# Designing a minibinder for a flavodoxin-like domain

The target is a bacterial flavodoxin-like domain-containing protein.

Target sequence: MDRKTFMISLCSAMALGCLRAQSAPSAPAKKALIVYFSWSGNTRGIAKKIKSITGADIAELELEKPYSRNYNTCLDEALSDQKKRARPKLKNSFENLGDYGSILLGYPNWWASIPMPIATFLESYDFKGKAIIPFCSHGGGRLGQSVSAIAKLCPGSPIKTPLSVHYSGGRSLAKDLDEWLTKNGLK

Starting binder: EEDNFDVEEFEKKHKPKDYKSFKKAIKELKKAGFIITEKTNKRLYDYFKKTGKEFNFPIFFED

This is the structural model for those sequences.
């Protein structure tokens, strides 16, 4: 190892403010926000686990008119909404999205894509420059075309590595979340 | 991982009309990597029976 190269590396590290970082409170990085829609509770459970790991703020999208609690009726309602390109009204109002650089976006796979409440959210605000980090609960359909749908609604947003979770994720959920969050720079 | 399964193309190719063709469609979904539990299979079959002329895959609908 060359002494000149070693000294230059040490001086650069010290000049980059190792002492400054240790001696001053660090300014907070822009936060992550977990936003999710959940019907059966699987997505909600995953979202709560992400919050417990990351400390991110969390919000559940709430519809003015909820979907039916009957599975077959909800299935038909969701298909009708998708075919009509409906934008169901949300009760939520997000006044401080500027505080967040990353949106952890959670949803069930509905008819191979995002549920229309997610589409309402994505159209209601400006996500330009914010990273969108999808997580999707599914009964066997994996991601479907949901990531493509998000990209179309958020053209100025980087879409980061998505996570596909079978139902609520079972025994492997904690490990899968740890790997996924690390890959996306959130742990 | 990117979304690489084309639902529309699958439905054109494997549009089931009876139980035999339904079983074949399920086999192709499993080969494509979908998770088909007994619960999922029953939901798919019940929906196929209900909508017989318009095949939709509720496997693409989270419970």
């Amino acid at each position: 190892m060359d002494r000149k190269t070693f000294m230059i590396s040490l001086c650069s590290a010290m000049a980059l403010g190792c002492l400054r970082a240790q001696s001053a409170p660090s300014a907070p990085a822009k936060k992550a926000l977990i936003v999710y829609f959940s019907w059966s509770g699987n997505t909600r459970g995953i979202a709560k686990k992400i919050k417990s790991i990351t400390g991110a703020d969390i919000a559940e999208l709430e519809l003015e008119k909820p979907y039916s609690r009957n599975y077959n009726t909800c299935l038909d309602e969701a298909l009708s909404d998708q075919k009509k390109r409906a934008r169901p009204k949300l009760k939520n109002s997000f006044e401080n999205l500027g505080d967040y650089g990353s949106i952890l976006l959670g949803y069930p796979n509905w008819w191979a894509s995002i549920p229309m409440p997610i589409a309402t959210f994505l159209e209601s605000y400006d996500f330009k420059g914010k990273a969108i980090i999808p997580f999707c609960s599914h009964g066997g359909g994996r991601l479907g075309q949901s990531v493509s749908a998000i990209a179309k609604l958020c053209p100025g947003s980087p879409i980061k590595t998505p996570l596909s979770v079978h139902y609520s994720g079972g025994r492997s959920l904690a490990k899968d979340l740890d790997e996924w969050l690390t890959k996306n720079g959130l742990k | 991982e990117e979304d690489n399964f084309d639902v529309e193309e699958f439905e054109k190719k494997h549009k089931p009309k009876d139980y035999k063709s339904f079983k074949k469609a399920i086999k192709e979904l499993k080969k494509a990597g979908f998770i088909i539990t007994e619960k999922t299979n029953k939901r798919l079959y019940d929906y196929f029976k209900k909508t017989g002329k318009e095949f939709n895959f509720p496997i693409f609908f989270e419970d």

All structures and binding changes here are computed predictions, not laboratory measurements.

## The binder's tail and third helix

Is affinity predicted to fall with methionine in place of the binder's Phe5, aspartate in place of Phe60 and arginine in place of Glu62? Phe5 grazes target Gln145, Phe60 lies against target Trp111 and Ala112, and Glu62 hydrogen-bonds to target Ser40, Asn42 and Ser137.

Yes, predicted affinity falls, and the mutant cannot be placed reliably. Putting a charge beside the tryptophan or reversing one among hydrogen-bond donors could be responsible.

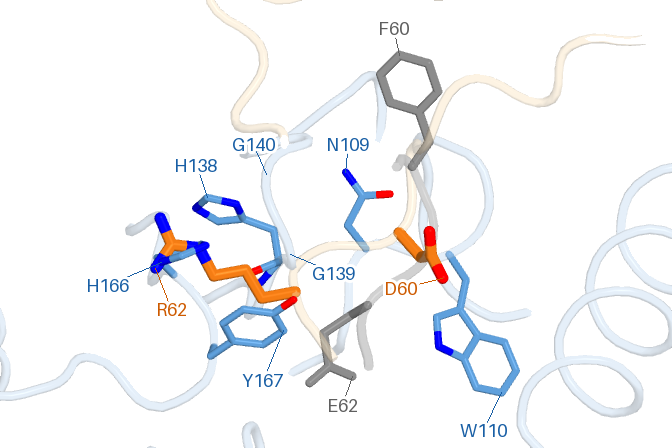
Arg62 and Asp60 overlaid on the earlier pose near target Asn109 and His138, with old side chains gray, new ones orange and target residues blue. Here and below, any dashes link polar atoms that lie close in one sampled model; only those that persist from model to model count as bonds in the text.

Would predicted binding be weaker or stronger with lysine in place of Glu11, aspartate in place of Thr37 and arginine in place of Lys50? Glu11 has no steady contact, Thr37 brushes target His166, and Lys50 forms a salt bridge with target Asp76.

Much stronger, by prediction, and this mutant becomes the running best. Arg50 keeps the bridge, Lys11 stays uninvolved, and both Asp37 and the binder's Thr40 hydrogen-bond to target Tyr167. Those new bonds may explain the gain, though no mutation is tested alone.

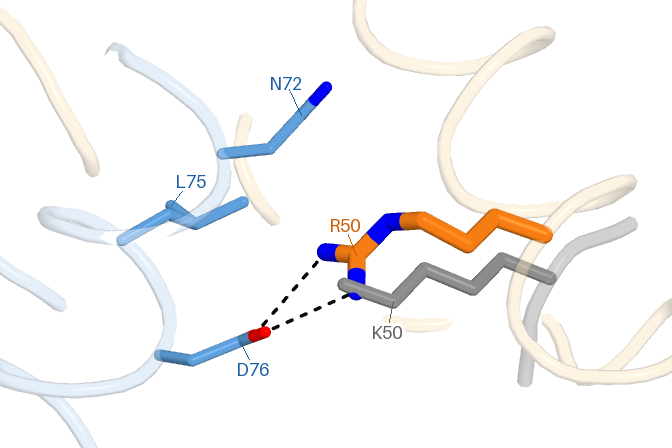
Arginine in place of Lys50, with target Asn72, Leu75 and Asp76.

Is the binder expected to hold on more tightly with leucine in place of Glu2, lysine in place of Glu54 and isoleucine in place of Glu62? Glu2 hydrogen-bonds to the backbone of target Val147 and Ser148, Glu54 has no steady partner, and Glu62 bonds to target Asn42.

Seemingly not; its predicted grip loosens greatly. Leu2 shifts to target Arg142, which loses its salt bridge with binder Asp3, and Ile62 gives up the Asn42 bond. These polar losses may add up.

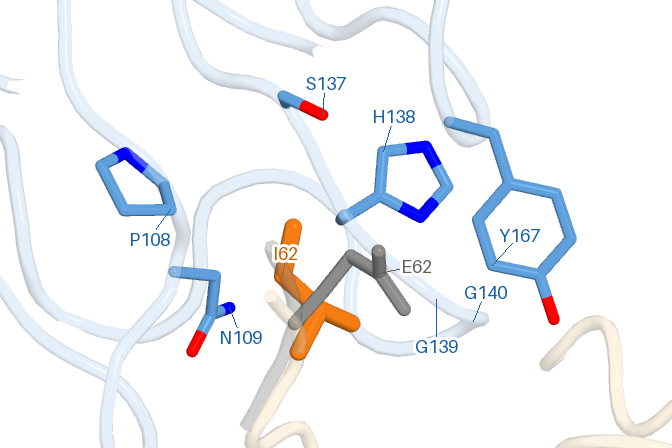
Isoleucine in place of Glu62, with target Asn109, His138 and Gly139.

Is modelled binding worse or better with serine in place of Asp37, lysine in place of Arg50 and leucine in place of Phe60? The old residues engage target Tyr167, Asp76 and Trp111, respectively.

Far worse in the prediction, with no dependable binding geometry. Three contacts change together, so none can be singled out.

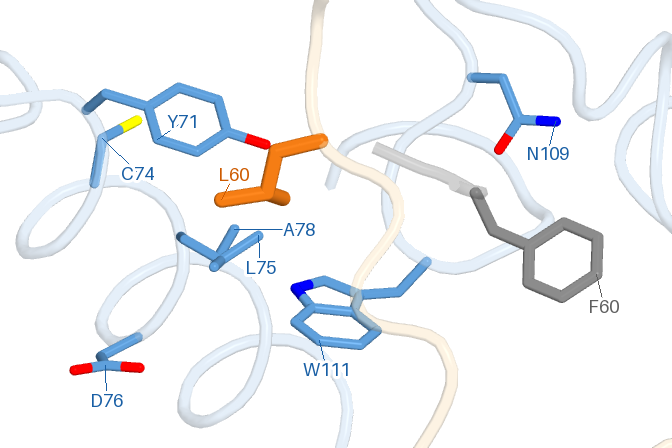
Leucine in place of Phe60, overlaid on the earlier pose near target Leu75 and Trp111.

## Around the target's glycine-rich loop

Does the binder lose predicted affinity with arginine in place of Ala32, histidine in place of Phe34 and methionine in place of Phe57? Ala32 grazes target Arg142, Phe34 covers target Gly140 through Arg142, and Phe57 brushes target Trp111.

Yes, the predicted loss is large. Arg32's backbone bonds to target Arg142, His34 bonds to target Gly140, and Met57 remains peripheral. Perhaps the new bonds cannot offset a smaller, more polar ring and an added positive charge near Arg142.

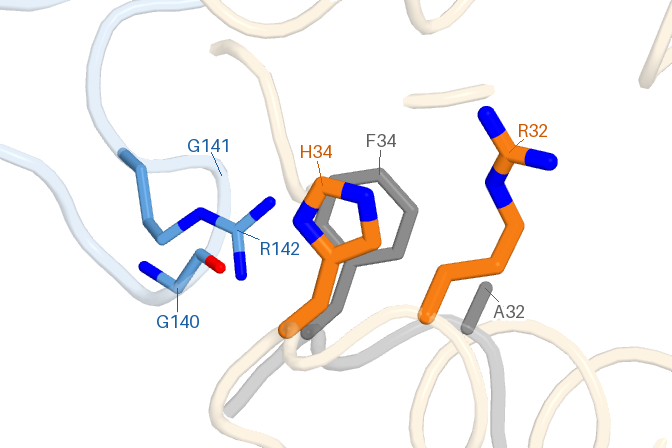
Histidine in place of Phe34 and arginine in place of Ala32, with target Gly140 through Arg142.

Would computed binding be weaker or stronger with leucine in place of Glu2 and asparagine in place of Ala32? Glu2 bonds to target Val147 and Ser148, while Ala32 just reaches target Arg142.

Weaker, the prediction suggests. Leu2 rests on Arg142, Asn32 finds no steady partner, and binder Asp3 again loses its salt bridge, possibly without enough compensation.

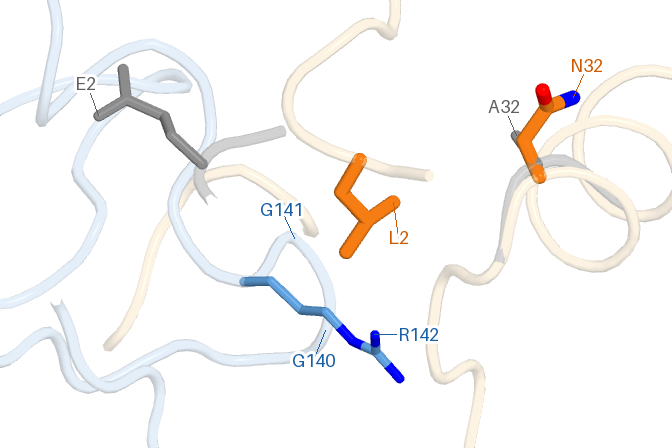
Leucine in place of Glu2 and asparagine in place of Ala32 near target Arg142, with the old binder overlaid on the new pose.

Does the modelled grip tighten with leucine in place of Glu2 and glutamine in place of Asp3? Glu2 bonds to the backbone of target Val147 and Ser148, and Asp3 pairs with target Arg142.

Seemingly yes; predicted binding improves, making this the running best. Leu2 lies against target Gly141 and Arg142, Gln3 meets target Leu143, and binder Glu1 gains backbone bonds to target Leu143 and Gly144. Leu2 also appears in two mutants predicted to be weaker, so its value probably depends on this rearranged N-terminus.

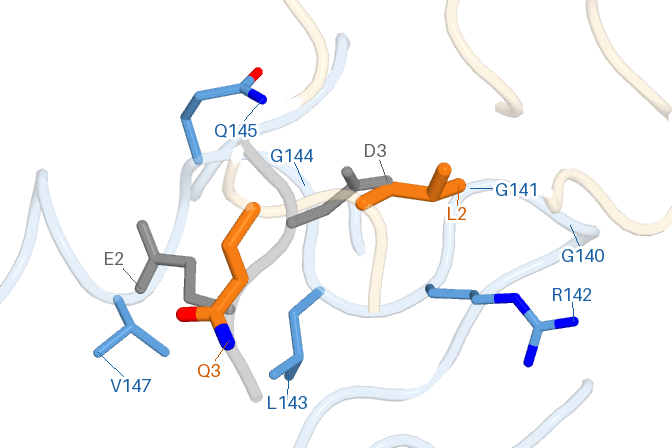
Leucine in place of Glu2 and glutamine in place of Asp3 along target Gly141 through Gln145, with the old binder overlaid on the new pose.

## The tail beside the target's tryptophans

Is predicted binding worse or better with asparagine in place of Ala32, proline in place of Phe60 and isoleucine in place of Glu62? Ala32 now lacks steady contact, Phe60 skims target Asn109, and Glu62 only brushes target residues such as Ser40 and Asn42.

Much worse, the prediction says. Asn32 and Pro60 contribute little contact, Ile62 meets target Trp39 and Tyr71, and binder Glu1 loses its backbone bonds. Proline's rigidity may distort the tail.

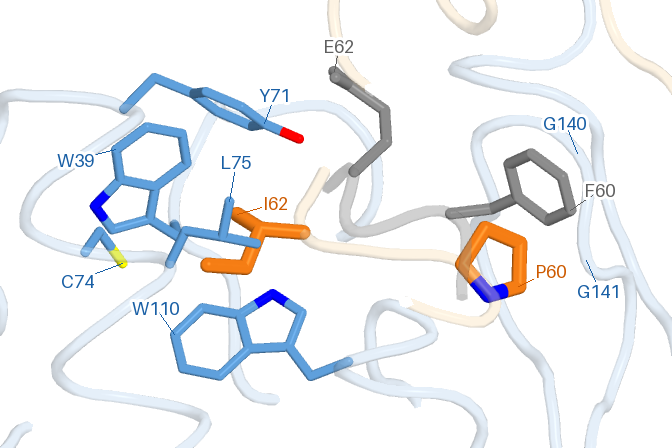
Isoleucine in place of Glu62 and proline in place of Phe60, with target Trp39, Tyr71 and Trp110.

Is computed affinity lost with isoleucine in place of both Phe57 and Glu62? Phe57 grazes target Trp111, and Glu62 sits loosely near target Ser40.

No, predicted affinity is about preserved, and the running best stays. Ile57 has no steady contact, while Ile62 touches target His138 and bonds to Ser40 through its backbone. Neither original side chain seems essential in this pose.

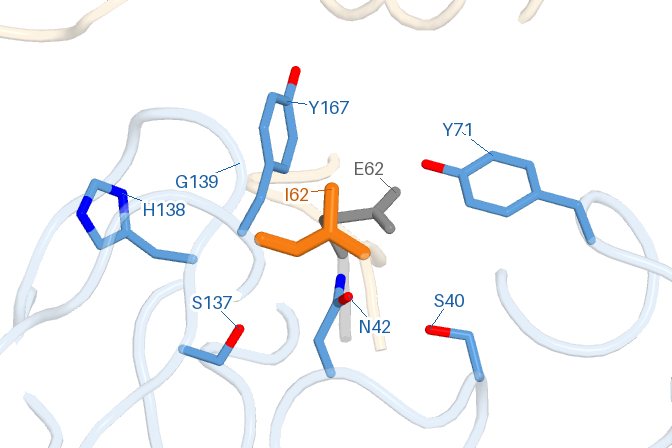
Isoleucine in place of Glu62, with target Ser40, Asn42 and His138.

Would modelled binding be weaker or stronger with valine in place of Ile35 and leucine in place of Phe61? Ile35 touches target Arg142 and His166 and shares a backbone bond with target Gly140; Phe61 leans on target Trp110.

Probably neither; the prediction is roughly equal, leaving the running best unchanged. Val35 retains the Gly140 and His166 contacts, while Leu61 merely skims target Asn109. Similar hydrophobic side chains appear tolerable here.

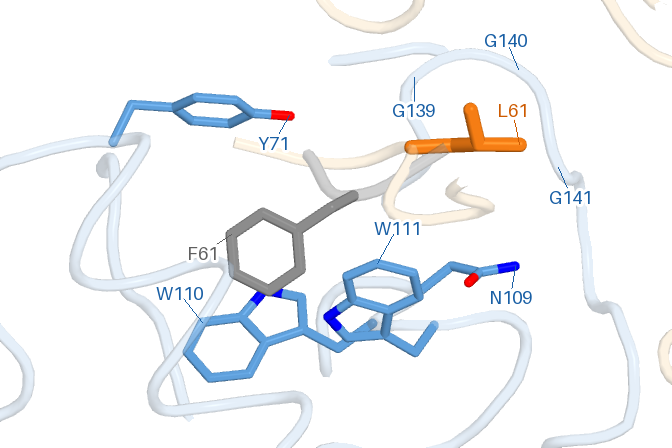
Leucine in place of Phe61, with target Asn109, Trp110 and Trp111.

Is the binder predicted to hold more tightly with phenylalanine in place of Glu62 and glutamine in place of Asp63? Glu62 makes only glancing contacts, whereas Asp63 hydrogen-bonds to target Ser38, Ser40 and Thr43.

Seemingly not; the modelled grip loosens. Phe62 fits against target Ser137 through Gly139, but Gln63 lacks the Ser38 and Thr43 bonds, and binder Arg50 loses its salt bridge. A short carboxylate probably suits these hydroxyl groups better.

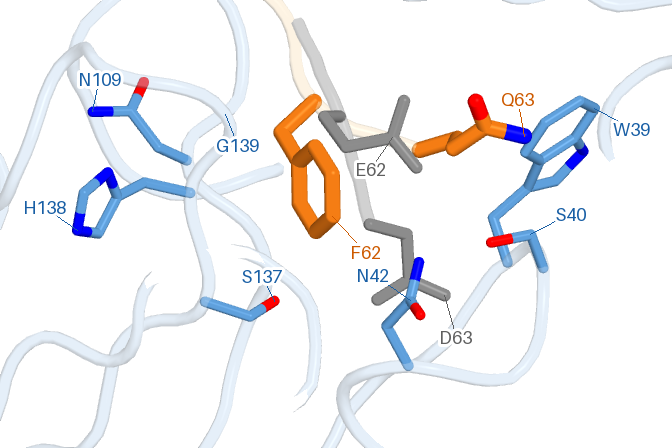
Phenylalanine in place of Glu62 and glutamine in place of Asp63, with target Trp39, Ser40 and His138.

Is binding expected to be worse or better with arginine in place of Pro58, leucine in place of Ile59 and tyrosine in place of Phe61? Pro58 and Ile59 rest against target Trp111, and Phe61 against target Trp110.

Far worse by prediction, and no trustworthy pose emerges. Disturbing three nonpolar contacts may unseat the tail.

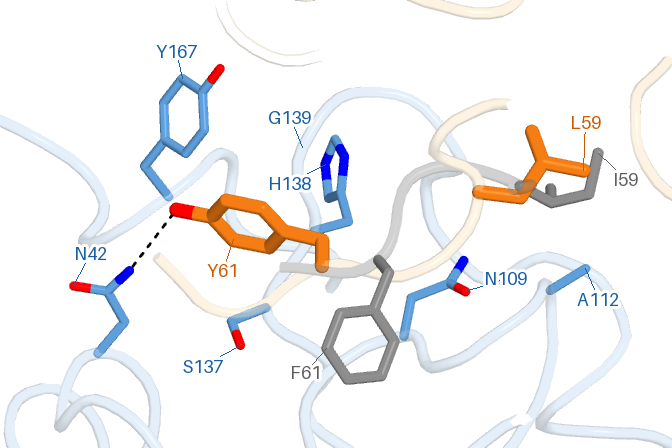
Tyrosine in place of Phe61 and leucine in place of Ile59, with target Asn109, Ala112 and His138.

Does modelled affinity drop with glutamine in place of Pro58 and valine in place of Phe61? The originals touch target Trp111 and Trp110, respectively.

Yes, predicted affinity drops sharply. Gln58 still meets Trp111, and Val61 reaches target Tyr71, Leu75 and Trp110, so the contacts do not explain it. Proline may help hold the loop's shape.

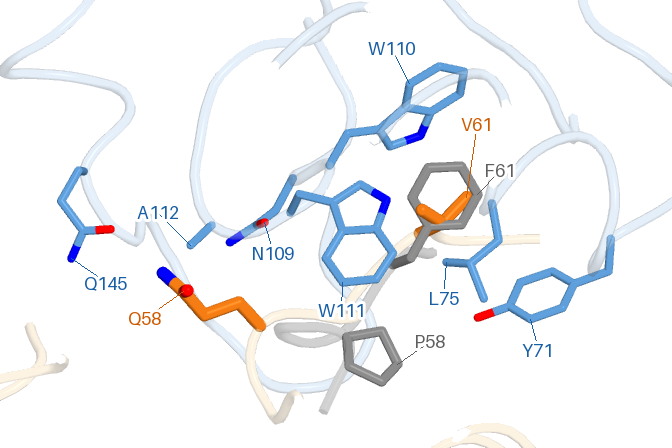
Valine in place of Phe61 and glutamine in place of Pro58, with target Leu75, Trp110 and Trp111.

## The binder's N-terminus and central contacts

Would predicted binding be weaker or stronger with glutamate in place of Leu2 and isoleucine in place of Val7? Leu2 lies on target Gly141 and Arg142, and Val7 grazes target Ala112 and Gln145.

Weaker, as modelled. Ile7 stays marginal, Glu2 bonds to target Ser148, and binder Glu1 releases target Leu143 and Gly144. This suggests that leucine helps seat the N-terminus when Gln3 is present.

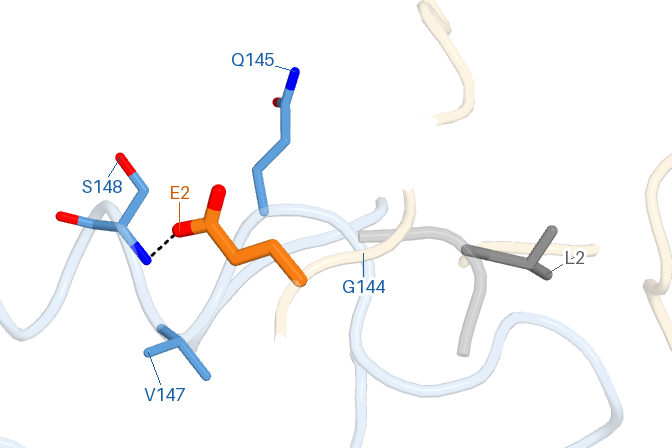
Glutamate in place of Leu2 near target Gln145 and Ser148, with the old binder overlaid on the new pose.

Is the computed hold tighter with aspartate in place of Ile35, tryptophan in place of Asp37 and phenylalanine in place of Ile59? The old residues contact target His166, Tyr167 and Trp111, respectively.

Seemingly not; the predicted hold is far weaker, and the pose is uncertain. Charge at a nonpolar contact, added bulk or loss of the Tyr167 bond could each contribute.

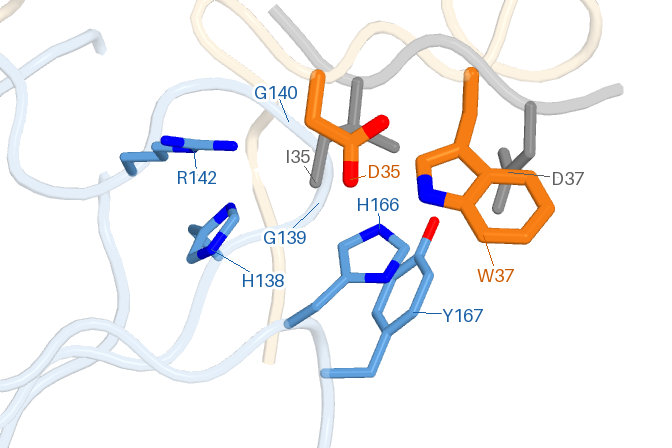
Aspartate in place of Ile35 and tryptophan in place of Asp37, with target Arg142, His166 and Tyr167.

Is modelled binding worse or better with methionine in place of Tyr47 and serine in place of Glu62? Tyr47 lies against target Leu75 and Trp111, while Glu62 is loosely engaged.

Predicted binding is much worse. Ser62 gains backbone bonds to target Asn109 and Trp110, but Met47 only grazes target Asn72 and Leu75, and binder Arg50's salt bridge disappears. Since position 62 can tolerate isoleucine, losing the aromatic ring is the likelier cause.

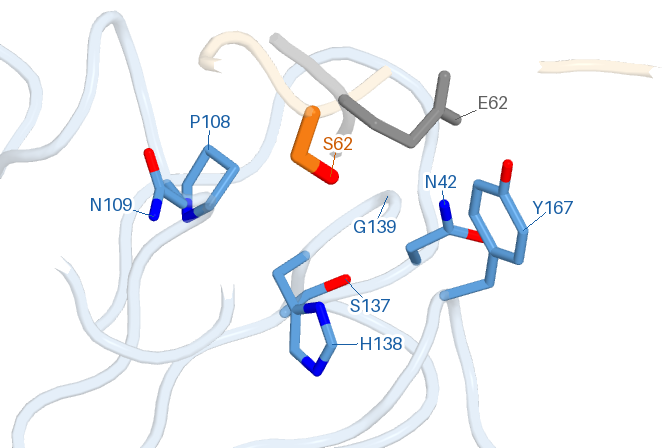
Serine in place of Glu62, with target Asn109, Ser137 and His138.

Is the binder expected to lose affinity with valine in place of Leu2 and aspartate in place of Gln3? Leu2 contacts target Gly141, Arg142 and Gln145, and Gln3 touches target Leu143.

Yes, the computed loss is large. Val2 retains only Arg142, and although Asp3 bonds to Leu143's backbone, binder Glu1 loses its backbone bonds. The N-terminus seems to need leucine and glutamine together.

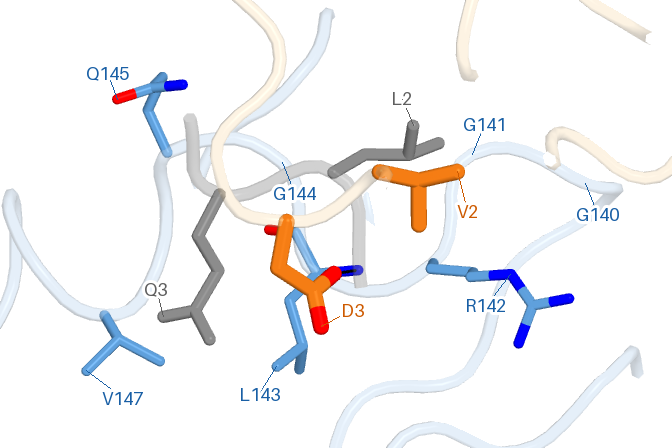
Aspartate in place of Gln3 and valine in place of Leu2, with target Gly141 through Gln145.

## What the target wants from a binder

The best design overall carries Leu2, Gln3, Lys11, Asp37 and Arg50, and is predicted to bind far better than the start.

Final binder: ELQNFDVEEFKKKHKPKDYKSFKKAIKELKKAGFIIDEKTNKRLYDYFKRTGKEFNFPIFFED

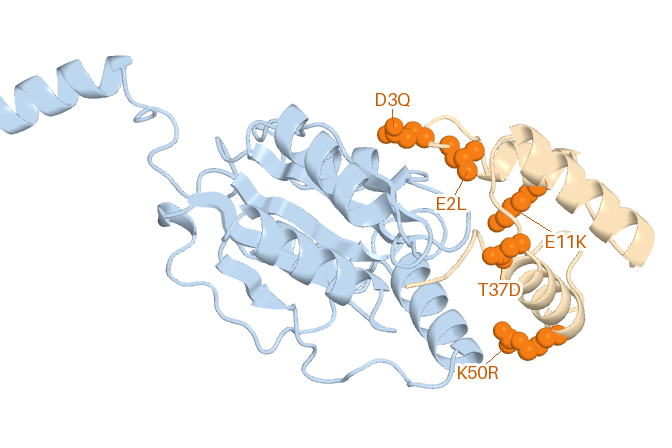
The whole final complex, with the target pale blue, the binder pale orange and side chains that differ from the start as orange spheres.

The predictions favor nonpolar binder residues against the target's Leu75, Trp110 and Trp111: aromatic Tyr47, rigid Pro58, Ile59, and phenylalanine or leucine at 61. Along the target's glycine-rich loop, they favor Phe34, isoleucine or valine at 35, and Leu2 paired with Gln3, which appears to let Glu1 bond to the target's backbone.

The favored polar anchors are binder Asp37 and Thr40 at target Tyr167, binder Arg50 at target Asp76, and binder Asp63 at target Ser38 and Thr43. Binder positions 57 and 62 can accept isoleucine.

Mutants that replace Phe60, Pro58 or Tyr47, or put charge at 35, all fare worse in prediction. These changes are best avoided, although each comes with other mutations and its individual cost remains uncertain.